User: The target is Endochitinase 33.

Target sequence: MPSLTALASLLALVPSALAGWNVNSKQNIAVYWGQNSANSQSTQQRLSFYCNDANINVIDIAFLNGITPPMTNFANAGDRCTPFSDNPWLLQCPEIEADIKTCQANGKTILLSLGGDSYTQGGWSSTGAAQSAADQVWAMFGPVQSGSSVHRPFGSAVVDGFDFDFEATTNNLAAFGAQLKSRTNAAGGKKYYFSAAPQCFFPDAAVGALINAVPMDWIQIQFYNNPCGVSGFTPGTSTQNNYNYQTWENWAKTSPNPNVKLLVGIPAGPGAGRGYVSGSQLTSVFQYSKGFSTFAGAMMWDMSQLYQNTGFETQVVNALR

Starting minibinder: RMRFKMSRENAKRMLRRAARIMRKILEKLKDPKIGGEEREKLREMLDMAMEMMRHLMERLAEQ

Predicted structure:
């Protein structure tokens, strides 16, 4: 019979495996954390506060909002960080370091999200520069590299992958993504996940070339802020004039990863973006979307909006069942 | 059209950070002993800080 210590170790591993990204599930929930879109000091808690939520599989830490040079912004969570002396745009964040480890111990999949609205650098002038930037990002957030002088915002914490949320033209982004993917594929130890967050307009001008060139584990489409979002869904018909999940399903069948999954991205509250839905509209758009083979669950913008919107998380969980 | 909504408080935080960074760059540029290559890098960083501030002021004006 295994010792109590060996049994305790096995029990700790089981909850972790059930709590993260699951490619075989249609009930994954991914939520962005770091930008405090609800806009109050109290509406965004430290990262680990949210990792006790059994309903959330993935947390996208938003954002690395500059790459060359590196820049980070975590809204009010940045008040507990210290700028690096030689790069004041880049924050050293020991609280987030500890919280990533806590969240991973709770089985959550933790991605770093790249870009956001405040990414204004436009990418790189050459594929070589893009590849060098990918190697820098890997050194910053991947496994600690012996002898590297690259700053590590999260110290010894190692993210579980990267989310691509570029919102404007980003030159040579495909070369950047391919190099970063190559580094994660060459690494041992664990699976690294790749996701992107295009707007629902197809094709997406910012990440379209990236997702056509680089295998993604999932795409978390922003079905909000545009007519093609969930508020444009017409219940009771398979023909949709506005809600364009079918277009993304057709793309997925030709993507570099033939098993790519799609998440339906929604505002987590009325203040998170245009096109918030709840009640019967929420239920019916998810029931329709579940009929597609690529469907793997929901994405929400953002954690601060979700947690102030009483009852909404339960509505999403019920809509996914 | 903004995909992820930037909060007004976060935009103000970023604006204050960009302003502090710009002041530090300008102070370093006053040193006559700065070499040509270092001066050029500081000018590039200043241009980036100015673009960030311009972007954030646009977002604040839209709200």
């Amino acid at each position: 019979m295994p010792s109590l210590t060996a049994l305790a170790s096995l029990l700790a591993l089981v909850p972790s495996a059930l709590a993260g990204w699951n490619v075989n599930s249609k009930q994954n929930i991914a939520v962005y954390w770091g930008q405090n879109s609800a806009n109050s000091q109290s509406t965004q808690q430290r990262l680990s506060f949210y990792c006790n939520d059994a309903n959330i599989n993935v947390i996208d830490i938003a954002f690395l909002n500059g790459i060359t040079p590196p820049m980070t912004n975590f809204a009010n969570a940045g008040d507990r960080c210290t700028p690096f002396s030689d790069n004041p745009w880049l924050l050293q964040c020991p609280e987030i370091e500890a919280d990533i480890k806590t969240c991973q111990a709770n089985g959550k999949t933790i991605l770093l999200s790249l870009g956001g609205d405040s990414y204004t650098q436009g990418g790189w002038s050459s594929t070589g520069a893009a590849q060098s930037a990918a190697d820098q990002v890997w050194a910053m957030f991947g496994p600690v590299q012996s002898g590297s002088s690259v700053h590590r915002p999260f110290g010894s914490a190692v993210v579980d992958g990267f989310d691509f949320d570029f919102e404007a033209t980003t030159n040579n982004l495909a070369a950047f993504g391919a190099q970063l993917k190559s580094r994660t594929n060459a690494a041992g130890g664990k699976k690294y996940y790749f996701s992107a967050a295009p707007q629902c307009f197809f094709p997406d001008a910012a990440v379209g070339a990236l997702i056509n060139a680089v295998p993604m584990d999932w795409i978390q489409i922003q079905f909000y802020n545009n007519p093609c979002g969930v508020s444009g869904f017409t219940p009771g018909t398979s023909t949709q004039n506005n809600y364009n999940y079918q277009t993304w399903e057709n793309w997925a069948k030709t993507s570099p990863n033939p098993n790519v999954k799609l998440l339906v991205g929604i505002p987590a509250g009325p203040g998170a973006g245009r096109g918030y839905v709840s009640g019967s509209q929420l239920t019916s758009v998810f029931q329709y979307s579940k009929g597609f083979s690529t469907f793997a669950g929901a994405m929400m913008w953002d954690m601060s909006q979700l947690y102030q919107n009483t009852g909404f998380e339960t509505q999403v969980v019920n809509a996914l069942r | 059209r903004m995909r992820f909504k930037m909060s007004r408080e976060n935009a103000k935080r970023m604006l204050r950070r960009a302003a502090r960074i710009m002041r530090k760059i300008l102070e370093k540029l006053k040193d006559p002993k700065i070499g040509g290559e270092e001066r050029e890098k500081l000018r590039e960083m200043l241009d980036m800080a100015m673009e960030m501030m311009r972007h954030l002021m646009e977002r604040l004006a839209e709200q």

All structures and binding effects here are computed predictions, untested by experiment.

What does N10→W/E51→K do to the binder?

Advisor: Computed binding goes down sharply. In the binder's first helix, N10 hydrogen-bonds to target Q35 and N73, while E51 in the second helix only grazes target T120. The variant cannot be placed reliably, so its contacts are unknown. A bulky tryptophan may fit poorly in asparagine's polar site.

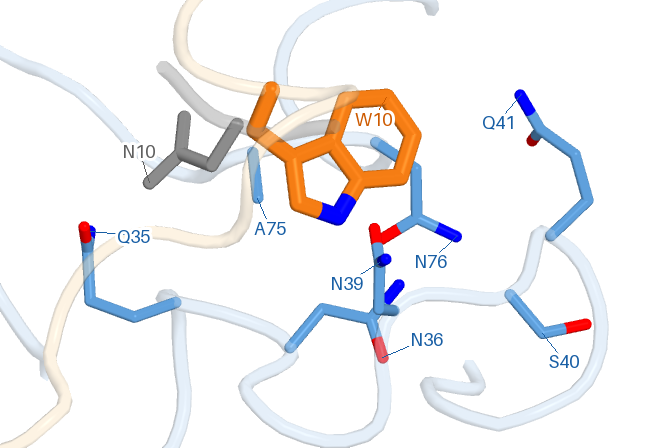
N10→W near target Q35, N39 and A75, with the old side chain gray, the new one orange and target residues blue. These views use one predicted model apiece and draw its polar contacts as dashes; some don't hold up in repeat predictions, and the text doesn't count them.

User: What about R17→D/H55→N?

Advisor: Computed binding goes down. Binder R17, in the first helix, hydrogen-bonds to the backbone of target T72 and W89 and lies against W89 and L91. Binder H55, in the second, hydrogen-bonds to target D117. Neither replacement keeps a stable contact, probably because both lack the reach.

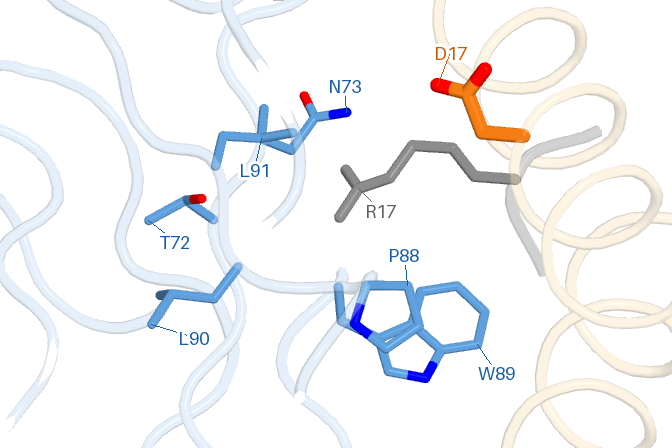
R17→D beside target T72, W89 and L91.

User: And M14→S/R17→Q?

Advisor: This pair lowers computed binding. In the first helix, serine trades methionine's packing against target N73 and S118 for a hydrogen bond to N73. Glutamine only brushes target P88 and L91, suggesting that a shorter, neutral donor cannot reproduce arginine's backbone bonds.

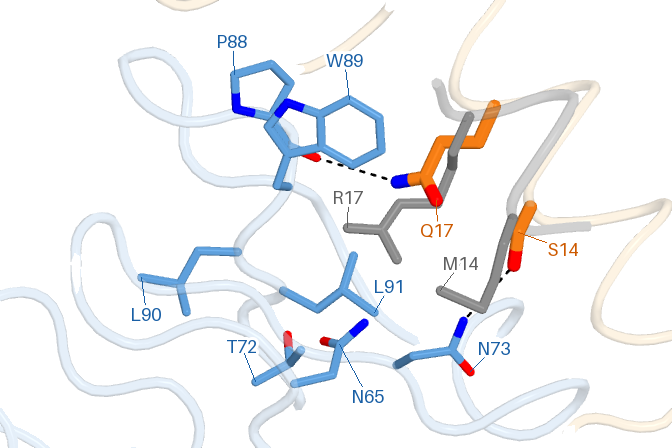
M14→S/R17→Q with target T72, N73, P88, W89 and L91.

User: How does R13→T/R17→M fare?

Advisor: Computed binding falls steeply. Binder R13, in the first helix, forms a salt bridge with target D79 and a hydrogen bond with Q41, and threonine loses both. Methionine at 17 still rests against target W89 but cannot donate arginine's hydrogen bonds. Losing polar anchors on adjacent helical turns plausibly explains the drop.

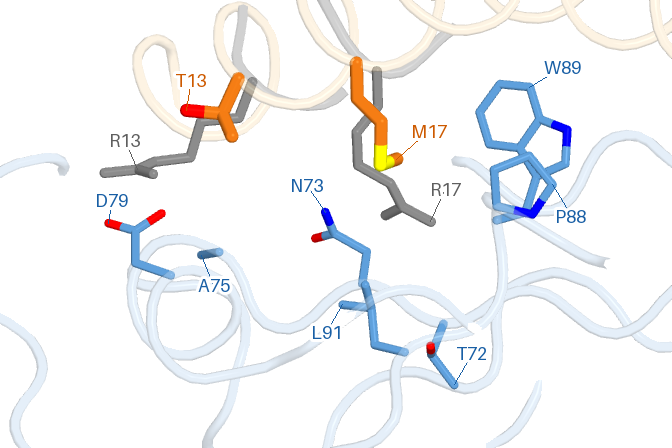
R13→T/R17→M near target T72, D79 and W89.

User: What happens with F4→I/R13→Y?

Advisor: Computed binding drops. F4, in the binder's N-terminal loop, nestles among target Y32, D165, Q222, Y224 and W301, whereas isoleucine merely skims D117. Tyrosine at 13 lies near target D79 without the charge for a salt bridge. Lost aromatic packing and lost charge pairing could each contribute.

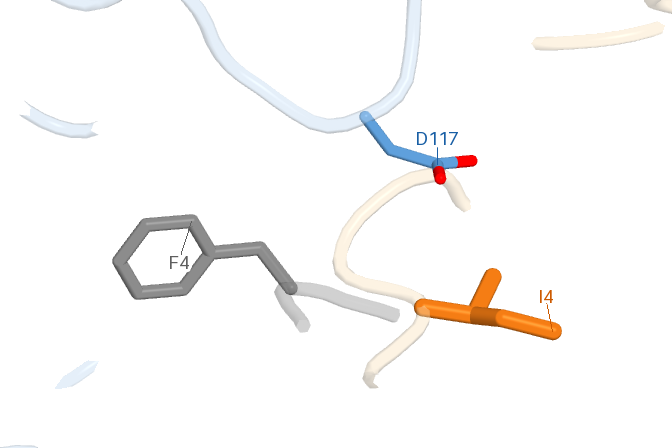
F4→I near target D117, with the old binder overlaid on the new pose.

User: What about E9→F/M45→Y?

Advisor: Computed binding goes up, and this design becomes the parent. M45, in the binder's second helix, has no lasting target contact. Tyrosine there fits against target P69, N87, P88 and W89 and hydrogen-bonds to the D86 backbone, while its own backbone bonds to W89. A ring with a polar tip seems well suited to these prolines and the exposed backbone.

In the first helix, F9 keeps the backbone hydrogen bond to target N39 and adds packing against N39, S40 and Q41. Both substitutions add contact, so neither takes sole credit.

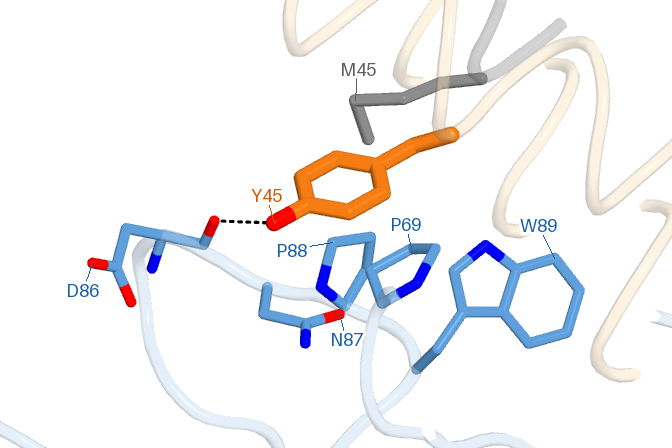
M45→Y among target P69, D86, N87, P88 and W89.

User: What does M2→R/K24→M do to that parent?

Advisor: Computed binding is essentially unchanged, so the parent stays. Binder loop residue 2 moves from target N226 to E167 and Q199, and M24 in the first helix reaches target P88. Meanwhile, binder S7 and F9 lose contacts with target S37, N39 and S40, which may offset the gains.

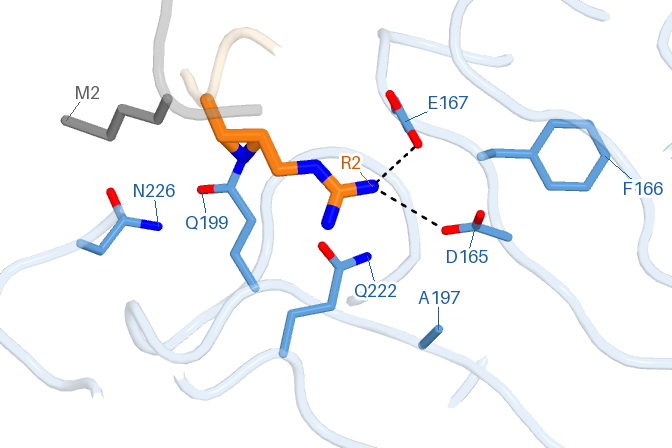
M2→R with target E167, Q199 and N226.

User: And R3→Y/M14→T?

Advisor: Computed binding rises, and both substitutions pass into the new parent. Binder loop residue 3 gives up a salt bridge with target D117 to lie along G271, A272, G273 and R274, a glycine-rich stretch that may welcome a flat ring. T14 replaces methionine's packing with a hydrogen bond to target N73. Binder K5 also gains salt bridges with target D165 and E167, so some benefit may come from a rearranged loop.

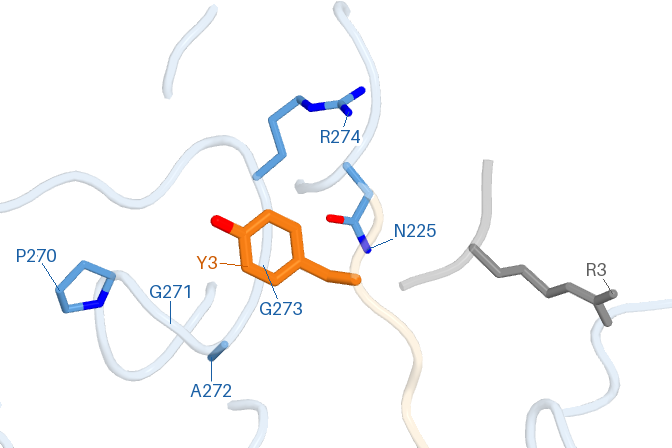
R3→Y beside target G271 through R274, with the old binder overlaid on the new pose.

User: How does the trial of R13→E/I21→T turn out?

Advisor: It brings a large fall in computed binding. Glutamate at 13 loses the salt bridge to target D79 and the contact with N76, and its negative charge may be repelled by D79. Farther along the first helix, T21 still touches target P88 and W89, though it offers less nonpolar surface than isoleucine.

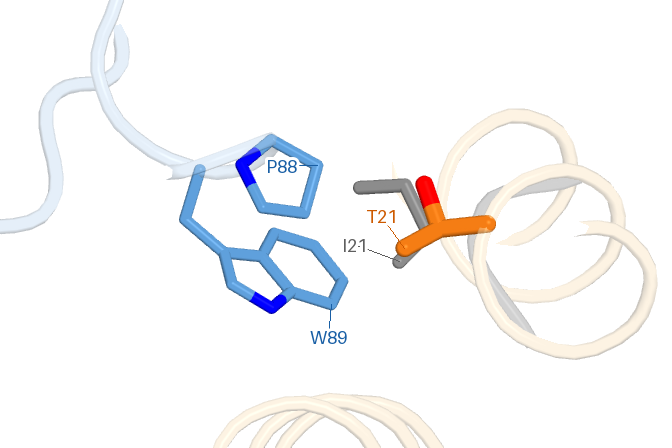
I21→T against target P88 and W89.

User: What about R8→Q/A49→Y?

Advisor: Computed binding goes far down. At the start of the first helix, residue 8 loses its backbone hydrogen bond to target N39. In the second, residue 49 touches target W89 as either alanine or tyrosine, but binder Y45 loses its bond to W89 and binder R17 its bond to target T72. The larger ring may crowd this patch.

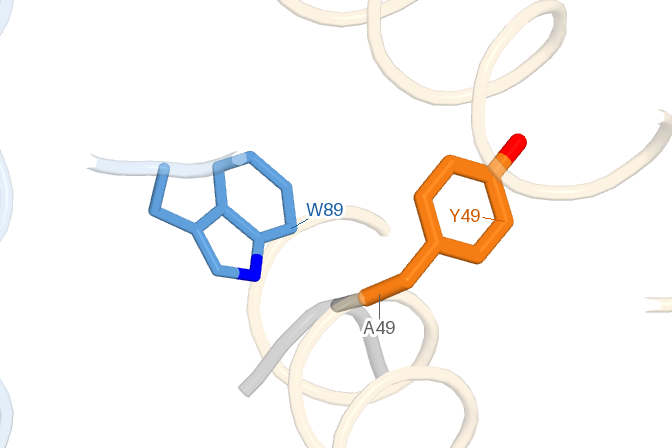
A49→Y next to target W89.

User: What follows from S7→H/R17→H?

Advisor: Computed binding drops heavily. Binder loop residue S7 hydrogen-bonds to target N39 and the N36 backbone. Histidine instead sits among target Y32, Q222, Y224 and W301 as the binder shifts position. H17 has no stable contact, and binder K5 loses its salt bridge to target D165. The new contacts apparently cannot make up for the lost anchors.

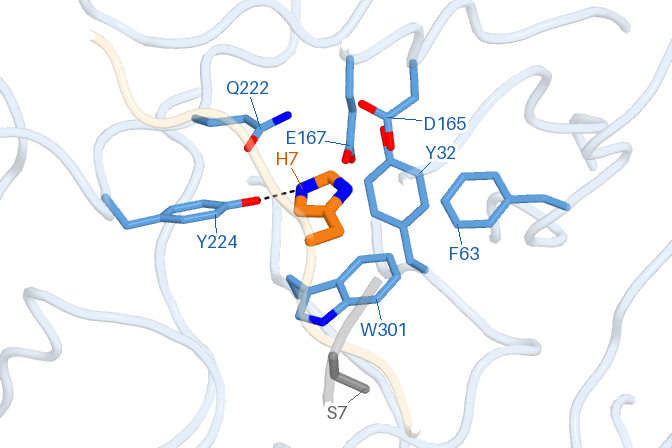
S7→H among target Y32, D165, Y224 and W301, with the old binder overlaid on the new pose.

User: And Y3→R/M48→A?

Advisor: There is a steep decline in computed binding. Arginine at 3 leaves the target's G271 to R274 stretch and only grazes E167, Q222 and N225. In the second helix, M48 spans target P69, M71 and W89, while alanine reaches only W89. Both substitutions remove packing, and their costs cannot be separated.

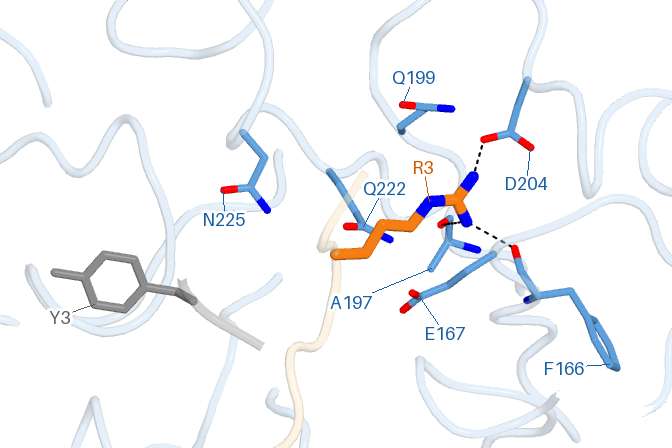
Y3→R near target E167, Q222 and N225, with the old binder overlaid on the new pose.

User: What does S7→H/A18→L do?

Advisor: Computed binding goes down markedly. H7 loses serine's hydrogen bonds and makes only glancing contact with target S37 and W301. L18, in the first helix, touches target W89 as alanine does. The binder shifts, and its K5 loses the salt bridges to target D165 and E167. Both trials containing H7 move the binder, which suggests that histidine fits poorly in serine's place, though neither isolates it.

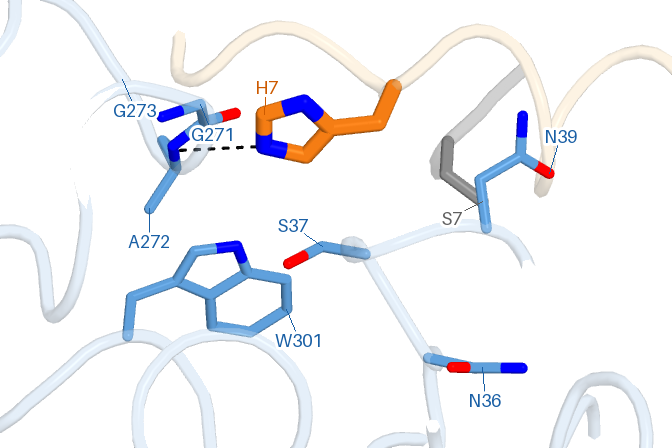
S7→H with target N36, S37, N39 and W301.

User: What about R8→K/Y45→Q?

Advisor: Computed binding is much lower. K8 preserves the backbone hydrogen bond to target N39. Q45 retains only the contact with target P88, losing tyrosine's hydrogen bonds and broad packing, and other second-helix contacts loosen too. The missing ring is the likelier cause.

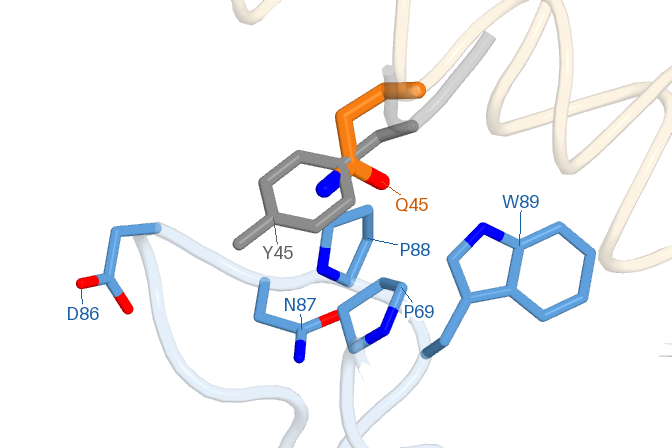
Y45→Q beside target P69, D86, P88 and W89.

User: Which design is best overall, and what does this target want?

Advisor: The best carries R3→Y/E9→F/M14→T/M45→Y. Its computed binding is far above that of the starting design, and its interface is predicted with confidence.

Its sequence: RMYFKMSRFNAKRTLRRAARIMRKILEKLKDPKIGGEEREKLREYLDMAMEMMRHLMERLAEQ

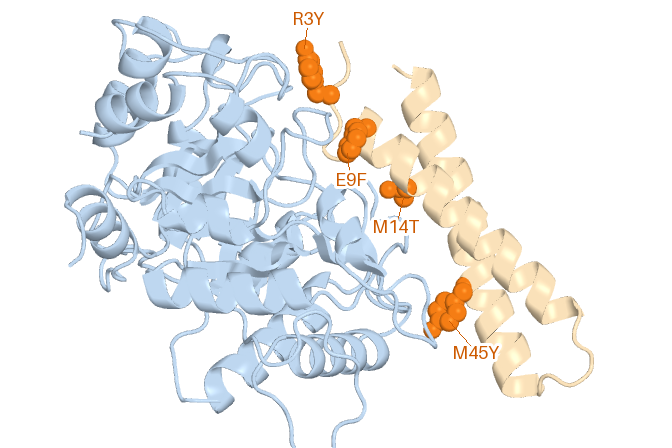
The whole final complex, with the target pale blue, the binder pale orange and side chains that differ from the start as orange spheres.

Because the substitutions come in pairs, preferences at single positions are inferences. The predictions favor covering the target's P69, P88 and W89 patch with a hydrogen-bonding aromatic at binder position 45, nonpolar side chains at 21 and 48, and small alanines at 18 and 49.

Along the first helix, they favor arginine at 13 to pair with target D79 and at 17 to reach the T72 and W89 backbone. Compact polar residues at 10 and 14 suit target N73, and phenylalanine at 9 suits target N39 to Q41.

In the binder's loop, they favor tyrosine at 3 against target G271 to R274 and a small serine at 7 beside target N39. Lysine at 5 pairs with target D165 and E167, taking over part of the site that binder F4 fills at the start.

The predictions argue against replacing R13 or R17, adding bulk at 7, 10, 18 or 49, and giving up the packing of Y3, Y45 or M48.